# Designing a minibinder against a DOT1 domain-containing protein

The target is a DOT1 domain-containing protein from Thermodesulforhabdus norvegica.

Target sequence: MLRSEEFRKIYRYYAELYKIHDEVPYRSTSVGMWAVSRPVSIYYFFQKLNLQGRRLFIDAGSGDGVVVAVASIFTNAVGIEIDPELCTLAAQAYRTLDLANASVICGNYLTLNIYYADTIYIYPDKPFDPLADLLKSKNWSGELWVYGLHFPPRGWTLRATETAGRDRLCVYAI

Starting binder sequence: MLSLLEYLALVPDADEEERAEIEPAGSASDITRIVVRPKDPDTLEVELHYSNGRVPTLEVPREEIRKLR

Structure prediction before any mutation:
Amino acid sequence: MLRSEEFRKIYRYYAELYKIHDEVPYRSTSVGMWAVSRPVSIYYFFQKLNLQGRRLFIDAGSGDGVVVAVASIFTNAVGIEIDPELCTLAAQAYRTLDLANASVICGNYLTLNIYYADTIYIYPDKPFDPLADLLKSKNWSGELWVYGLHFPPRGWTLRATETAGRDRLCVYAI
Amino acid sequence: MLSLLEYLALVPDADEEERAEIEPAGSASDITRIVVRPKDPDTLEVELHYSNGRVPTLEVPREEIRKLR
Repeated sequence: MLRSEEFRKIYRYYAELYKIHDEVPYRSTSVGMWAVSRPVSIYYFFQKLNLQGRRLFIDAGSGDGVVVAVASIFTNAVGIEIDPELCTLAAQAYRTLDLANASVICGNYLTLNIYYADTIYIYPDKPFDPLADLLKSKNWSGELWVYGLHFPPRGWTLRATETAGRDRLCVYAI
Repeated sequence: MLSLLEYLALVPDADEEERAEIEPAGSASDITRIVVRPKDPDTLEVELHYSNGRVPTLEVPREEIRKLR
């Protein structure tokens, strides 16, 4: 199956889950705000950053699982989410969509050995110094992909910034 | 798709009191849940939950997991 077809199945699943219509760019849901444009930007960014050339992608705080679902088109993708209700929602999506490369772990990403991954993604709503410091303390050699511009990790080297409209994905390395 | 050992590489080295649960996703896998418990200082006990309800138990040396890290 083409990646674009897999992406469209993922997009339709989440759009139907949240009852999204073309005229509304954002939607309040039982699990928070869901932006209509974000999955499209993520799919574009993952193509640009050659995610298919990576071995293991981890979403630190994966929420409803949409980012992991999209990443699973390209490589092995694991979401880590502490809210068990969101973990259930994500796991149900991956099973329904038959996403063999997608998984979710219900837990705290600070207590798991996430530095086994070569790519770690985060969409921060606040500074994430505990994660950034943990990875530095391990001399982790992977890439940290940070969505948005609001919370750059201190002491990391910015390697690239990908742009899709107003959306940004920043690539950091130690 | 990650192998069992690769899933186990994400789990911290459990001491005697720690337990970890992993939910592999995707309908292509017959395994629906992995439960990891310490058995002794060198060995983990791993329960594999299958979609048909079977739950076999394996012993996995911690050294095999550490080699992946």

All structures and binding outcomes described here are computed predictions, not laboratory measurements.

## The first helix and the loops

Trial 1 changes A to L at position 9 and V to N at position 11, both in the binder's first helix. Together they push predicted binding sharply downward from the reference, the best design so far, which is at present the starting sequence. There, A9 rests against target Y116, and the backbone of V11 hydrogen-bonds to target N113. The variant cannot be placed reliably on the target, and this trial cannot divide the loss between its substitutions. Neither is kept.

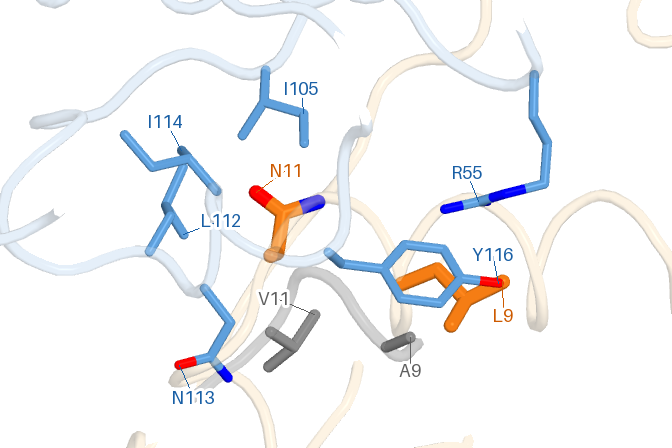
A to L at position 9 and V to N at position 11, overlaid on the reference pose near target N113 and Y116, with old side chains gray, new ones orange and target residues blue. The close-ups each come from a single predicted structure, whose polar contacts are dashed; the description keeps to bonds found in a majority of the models.

Trial 2 changes Y to H at position 7 of the same helix. For binding to the target, this is predicted to be harmful. Binder Y7 lies against target S103 and hydrogen-bonds to it, whereas the variant's pose is uncertain. Histidine can also form hydrogen bonds, but its shorter side chain may not reach the same partner. Y7 stays.

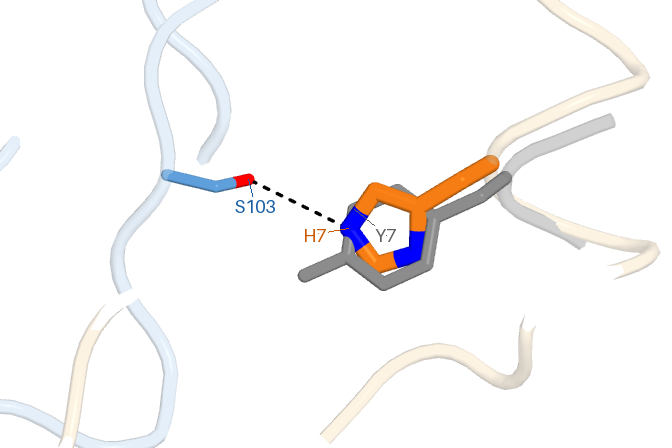
Y to H at position 7, beside target S103.

Trial 3 changes Y to T at position 7. Following this substitution, the modelled complex is less stable, and no dependable pose emerges. Threonine retains a hydroxyl but holds it close to the backbone. The two replacements suggest that the contact with target S103 needs tyrosine's reach as well as its polarity. The reference is unchanged.

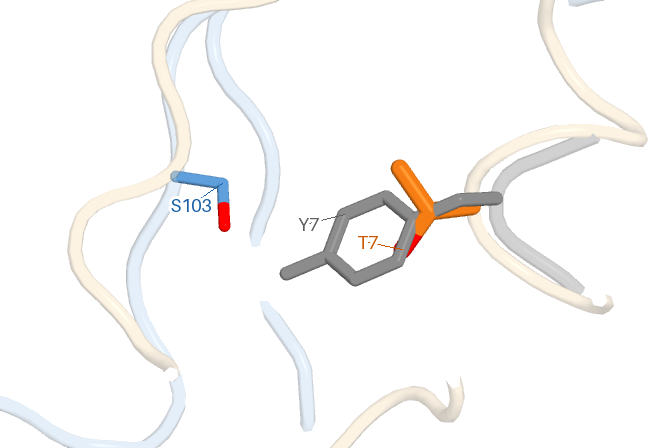
Y to T at position 7, beside target S103.

Trial 4 changes L to Q at position 10 in the first helix and R to F at position 69, the binder's C-terminus. Predicted affinity goes down steeply. In the reference, L10 nestles against target V78, I105 and Y116 and shares a backbone hydrogen bond with target N113, while R69 only grazes target N113 and Y116. A polar amide would suit leucine's nonpolar surroundings poorly, but with two substitutions and no reliable pose, the cause remains open. Both are discarded.

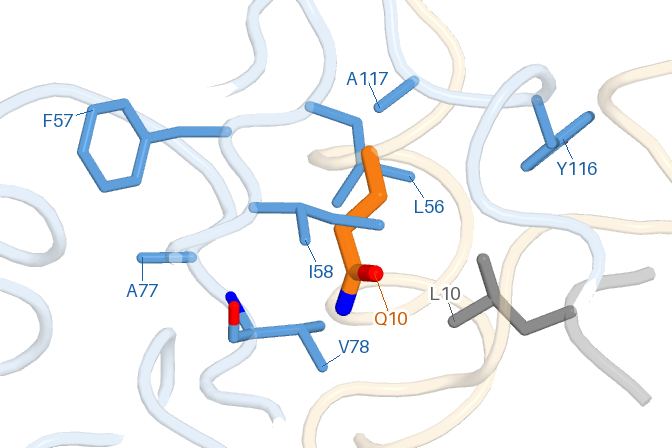
L to Q at position 10, overlaid on the reference pose near target L56, I58, V78 and Y116.

Trial 5 changes L to N at position 2, in the binder's N-terminal loop. Computed binding strength is far lower than for the reference. Binder L2 sits against target L56 and N76, while the variant has no well-defined placement. Asparagine is polar and probably cannot replace the hydrophobic contact between the two leucines. L2 is retained.

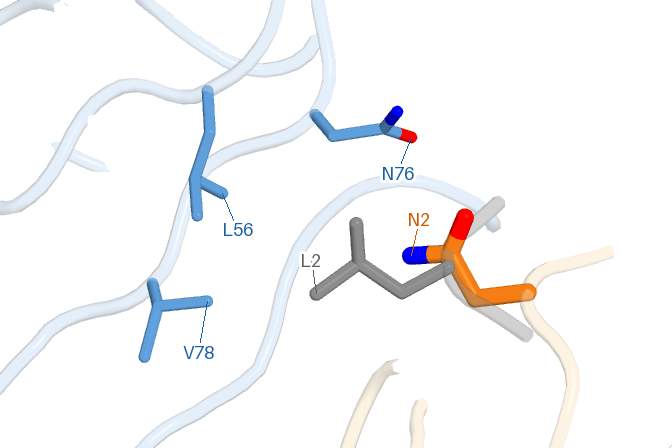
L to N at position 2, with target L56, N76 and V78.

Trial 6 changes S to G at position 27, in a binder loop. Set against the reference, the variant is about equal in predicted binding. Neither residue makes a lasting contact with the target here, which may explain why removing the side chain matters little. The reference keeps S27.

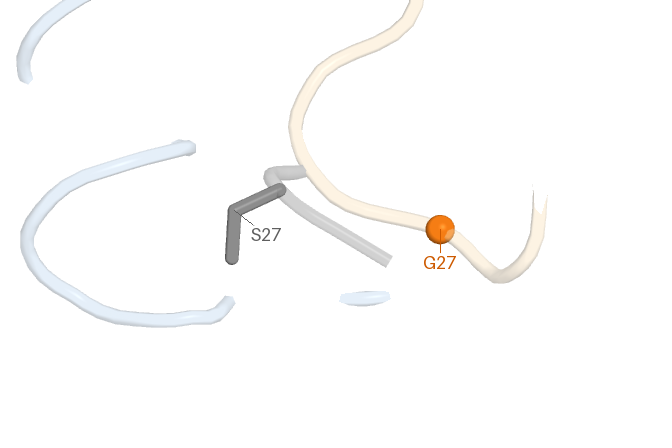
S to G at position 27, with the reference overlaid on the variant's pose and no target residue near enough to draw.

Trial 7 changes A to L at position 9 alone. This pushes predicted binding downward and leaves the pose unresolved. Alanine's methyl group fits against target Y116, where leucine may be too bulky. The loss is smaller than in trial 1, suggesting that asparagine at binder position 11 adds its own penalty in that pair. A9 stays.

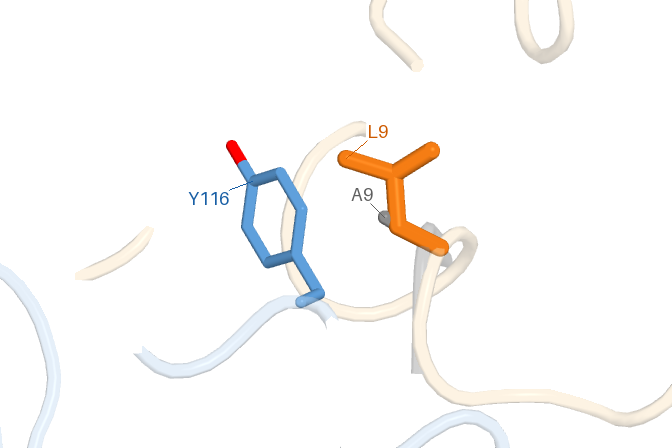
A to L at position 9, beside target Y116.

## The first strand and the end of the first helix

Trial 8 changes E to M at position 23, in the binder's first strand. For binding to the target, this is predicted to be beneficial. Glutamate only brushes target V104, but methionine settles against that strand residue and against C87 and A91 of a target helix. Backbone hydrogen bonds also appear between binder M23 and target V104, and between binder E21 and target C106. A flexible, uncharged side chain probably suits this nonpolar patch better than a carboxylate and lets the two strands pair. The variant becomes the reference.

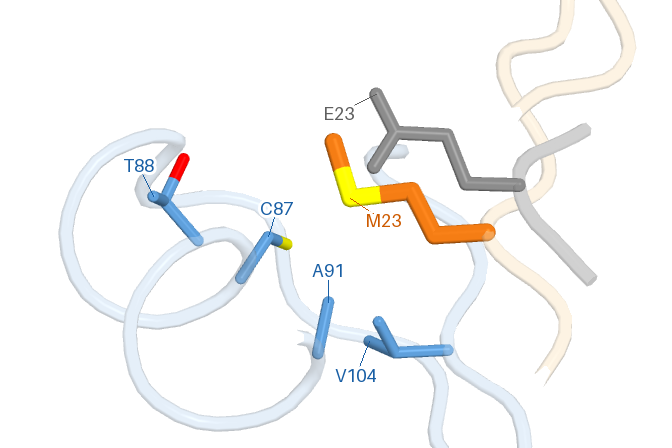
E to M at position 23, with target C87, T88, A91 and V104.

Trial 9 changes P to L at position 12, at the end of the first helix, and E to I at position 21, in the first strand. Following these substitutions, the modelled complex is much more stable. The new side chains' contacts do not explain this: binder P12 leans on target L112 whereas L12 merely skims target N113, and binder I21 keeps the existing backbone bond to target C106.

Nearby, however, binder V11 trades its backbone bond to target N113 for packing against target I105 and L112, and binder D13 gains a hydrogen bond to target N113. Removing proline may let the helix end adjust, and β-branched isoleucine may favor the strand, but neither substitution is tested alone. Both are carried forward.

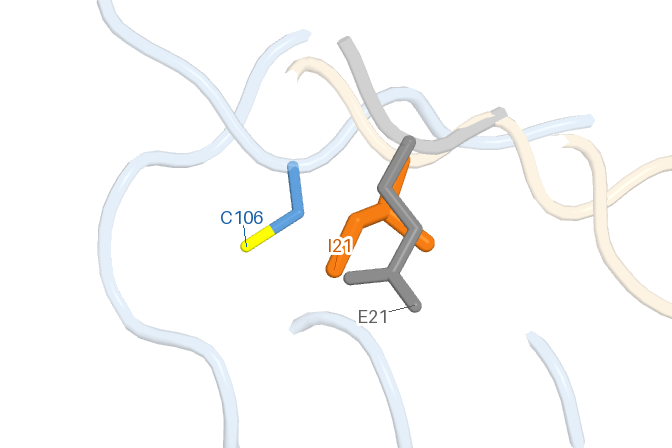
E to I at position 21, beside target C106.

## The N-terminal segment and its neighbors

Trial 10 changes E to L at position 6, in the first helix. Predicted affinity stays about the same. In the current reference, E6 forms a salt bridge with target R55, while leucine finds no steady partner. The bridge appears to contribute little overall, perhaps because water competes for both charges. E6 remains.

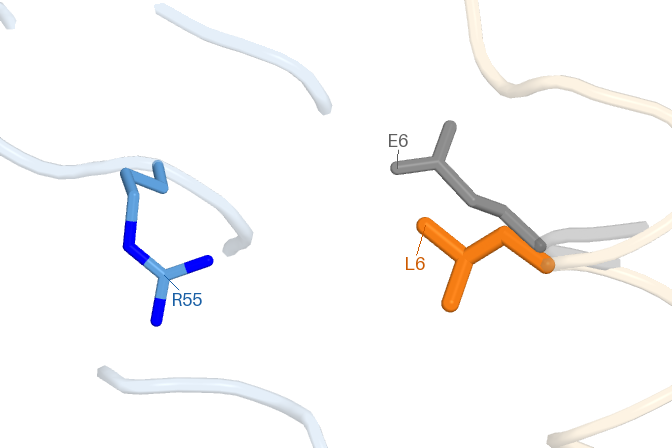
E to L at position 6, beside target R55.

Trial 11 changes L to E at position 2. Expected binding strength is lower than for the reference. Glutamate gives up leucine's contacts with target L56 and N76, and binder M1 loses its backbone hydrogen bond to target N101. As with asparagine, a polar side chain seems unable to anchor this loop, so L2 stays.

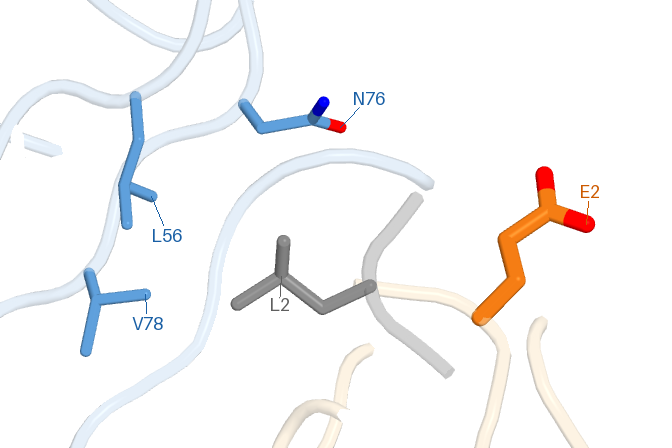
L to E at position 2, with target L56, N76 and V78.

Trial 12 changes L to I at position 2 and I to A at position 22, in the first strand. Set against the reference, the variant is markedly inferior in predicted binding, and its pose is uncertain. Isoleucine branches differently from leucine and may fit target L56 and N76 less well, while alanine removes most of the side chain that meets target I105. Either or both could be responsible, and neither is kept.

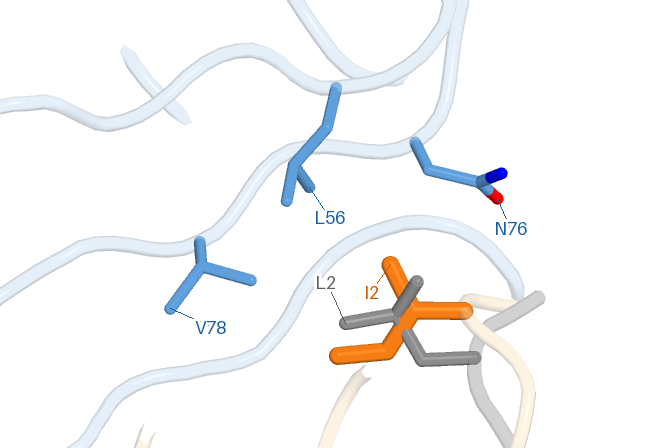
L to I at position 2, with target L56, N76 and V78.

Trial 13 changes V to L at position 11. This pushes predicted binding downward. Valine touches both target I105 and L112, but leucine keeps only the latter, and binder D13 switches its hydrogen bond from target N113 to Y115. Since both side chains are hydrophobic, shape is the likelier cause. V11 is retained.

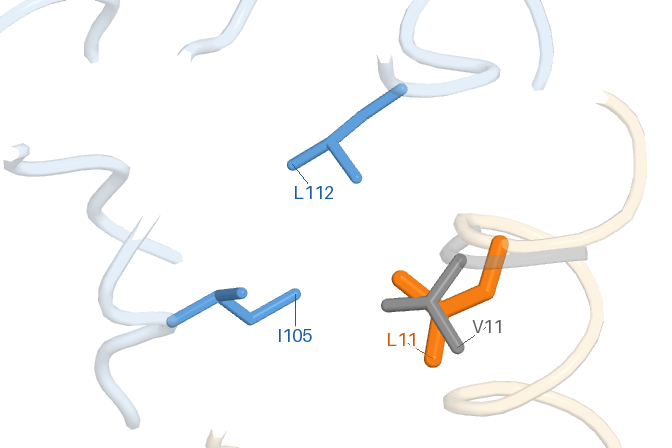
V to L at position 11, with target I105 and L112.

## The loop after the strand and the C-terminus

Trial 14 changes A to V at position 25, in the loop following the first strand. For binding to the target, this is predicted to be harmful. Alanine shares a backbone hydrogen bond with target A102. Valine loses it and makes only glancing contacts with target R95, L99, A100, A102 and S103. Its bulk may hold the backbones apart. A25 stays.

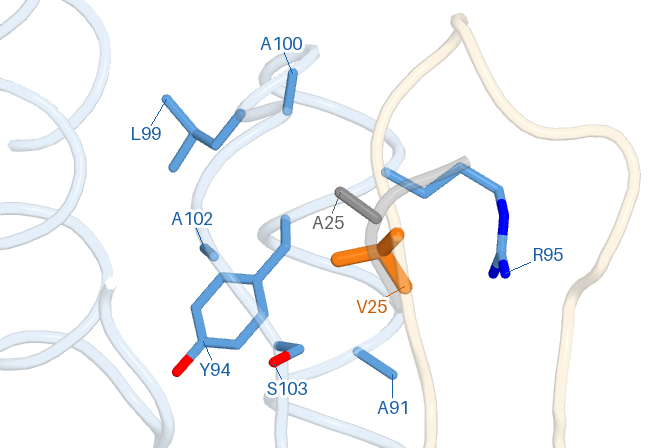
A to V at position 25, near target R95, L99, A100, A102 and S103.

Trial 15 changes R to L at position 69. Following this substitution, the modelled complex is more stable. Arginine scarcely reaches target Y116, whereas leucine lies against target N113, Y115 and Y116. The two aromatic rings probably favor a compact nonpolar partner over a long, charged one. The substitution is kept.

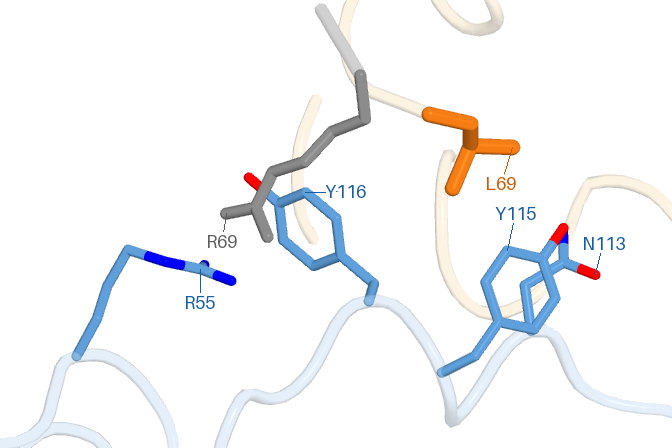
R to L at position 69, with target R55, N113, Y115 and Y116.

## The whole interface

The best design carries P to L at position 12, E to I at position 21, E to M at position 23 and R to L at position 69. Its predicted binding is far better than that of the starting design.

Final binder sequence: MLSLLEYLALVLDADEEERAIIMPAGSASDITRIVVRPKDPDTLEVELHYSNGRVPTLEVPREEIRKLL

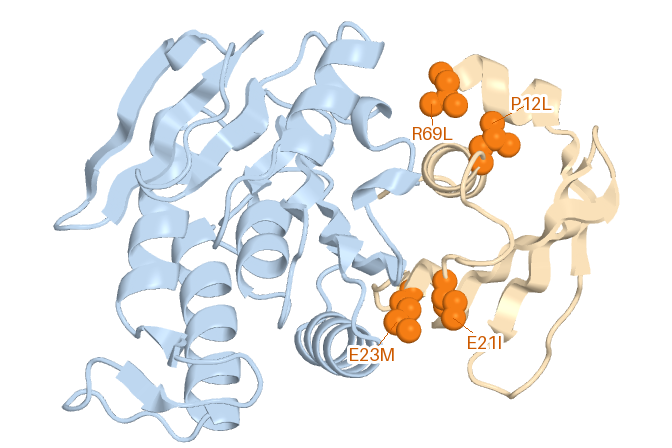
The final complex, with the target pale blue, the binder pale orange and the substituted side chains as orange spheres.

The predictions favor a binder that pairs its backbone with target A102, V104 and C106 and surrounds that pairing with well-fitted nonpolar side chains. Binder M23 covers target C87, A91 and V104, binder L2 meets target L56, and binder L69 meets target Y115 and Y116. Binder L10, V11 and I22 gather around target I105, although positions 10 and 22 are changed only alongside others. Likewise, binder L12 and I21 are supported only as a pair.

Size matters as well as polarity. The predictions prefer a long, aromatic tyrosine at binder position 7, small alanines at 9 and 25, and valine over leucine at 11, while positions 6 and 27 tolerate the replacements tried. They argue against polar residues at position 2 and possibly 10, against the original charged residues at 23 and 69, and against added bulk where a small side chain already fits.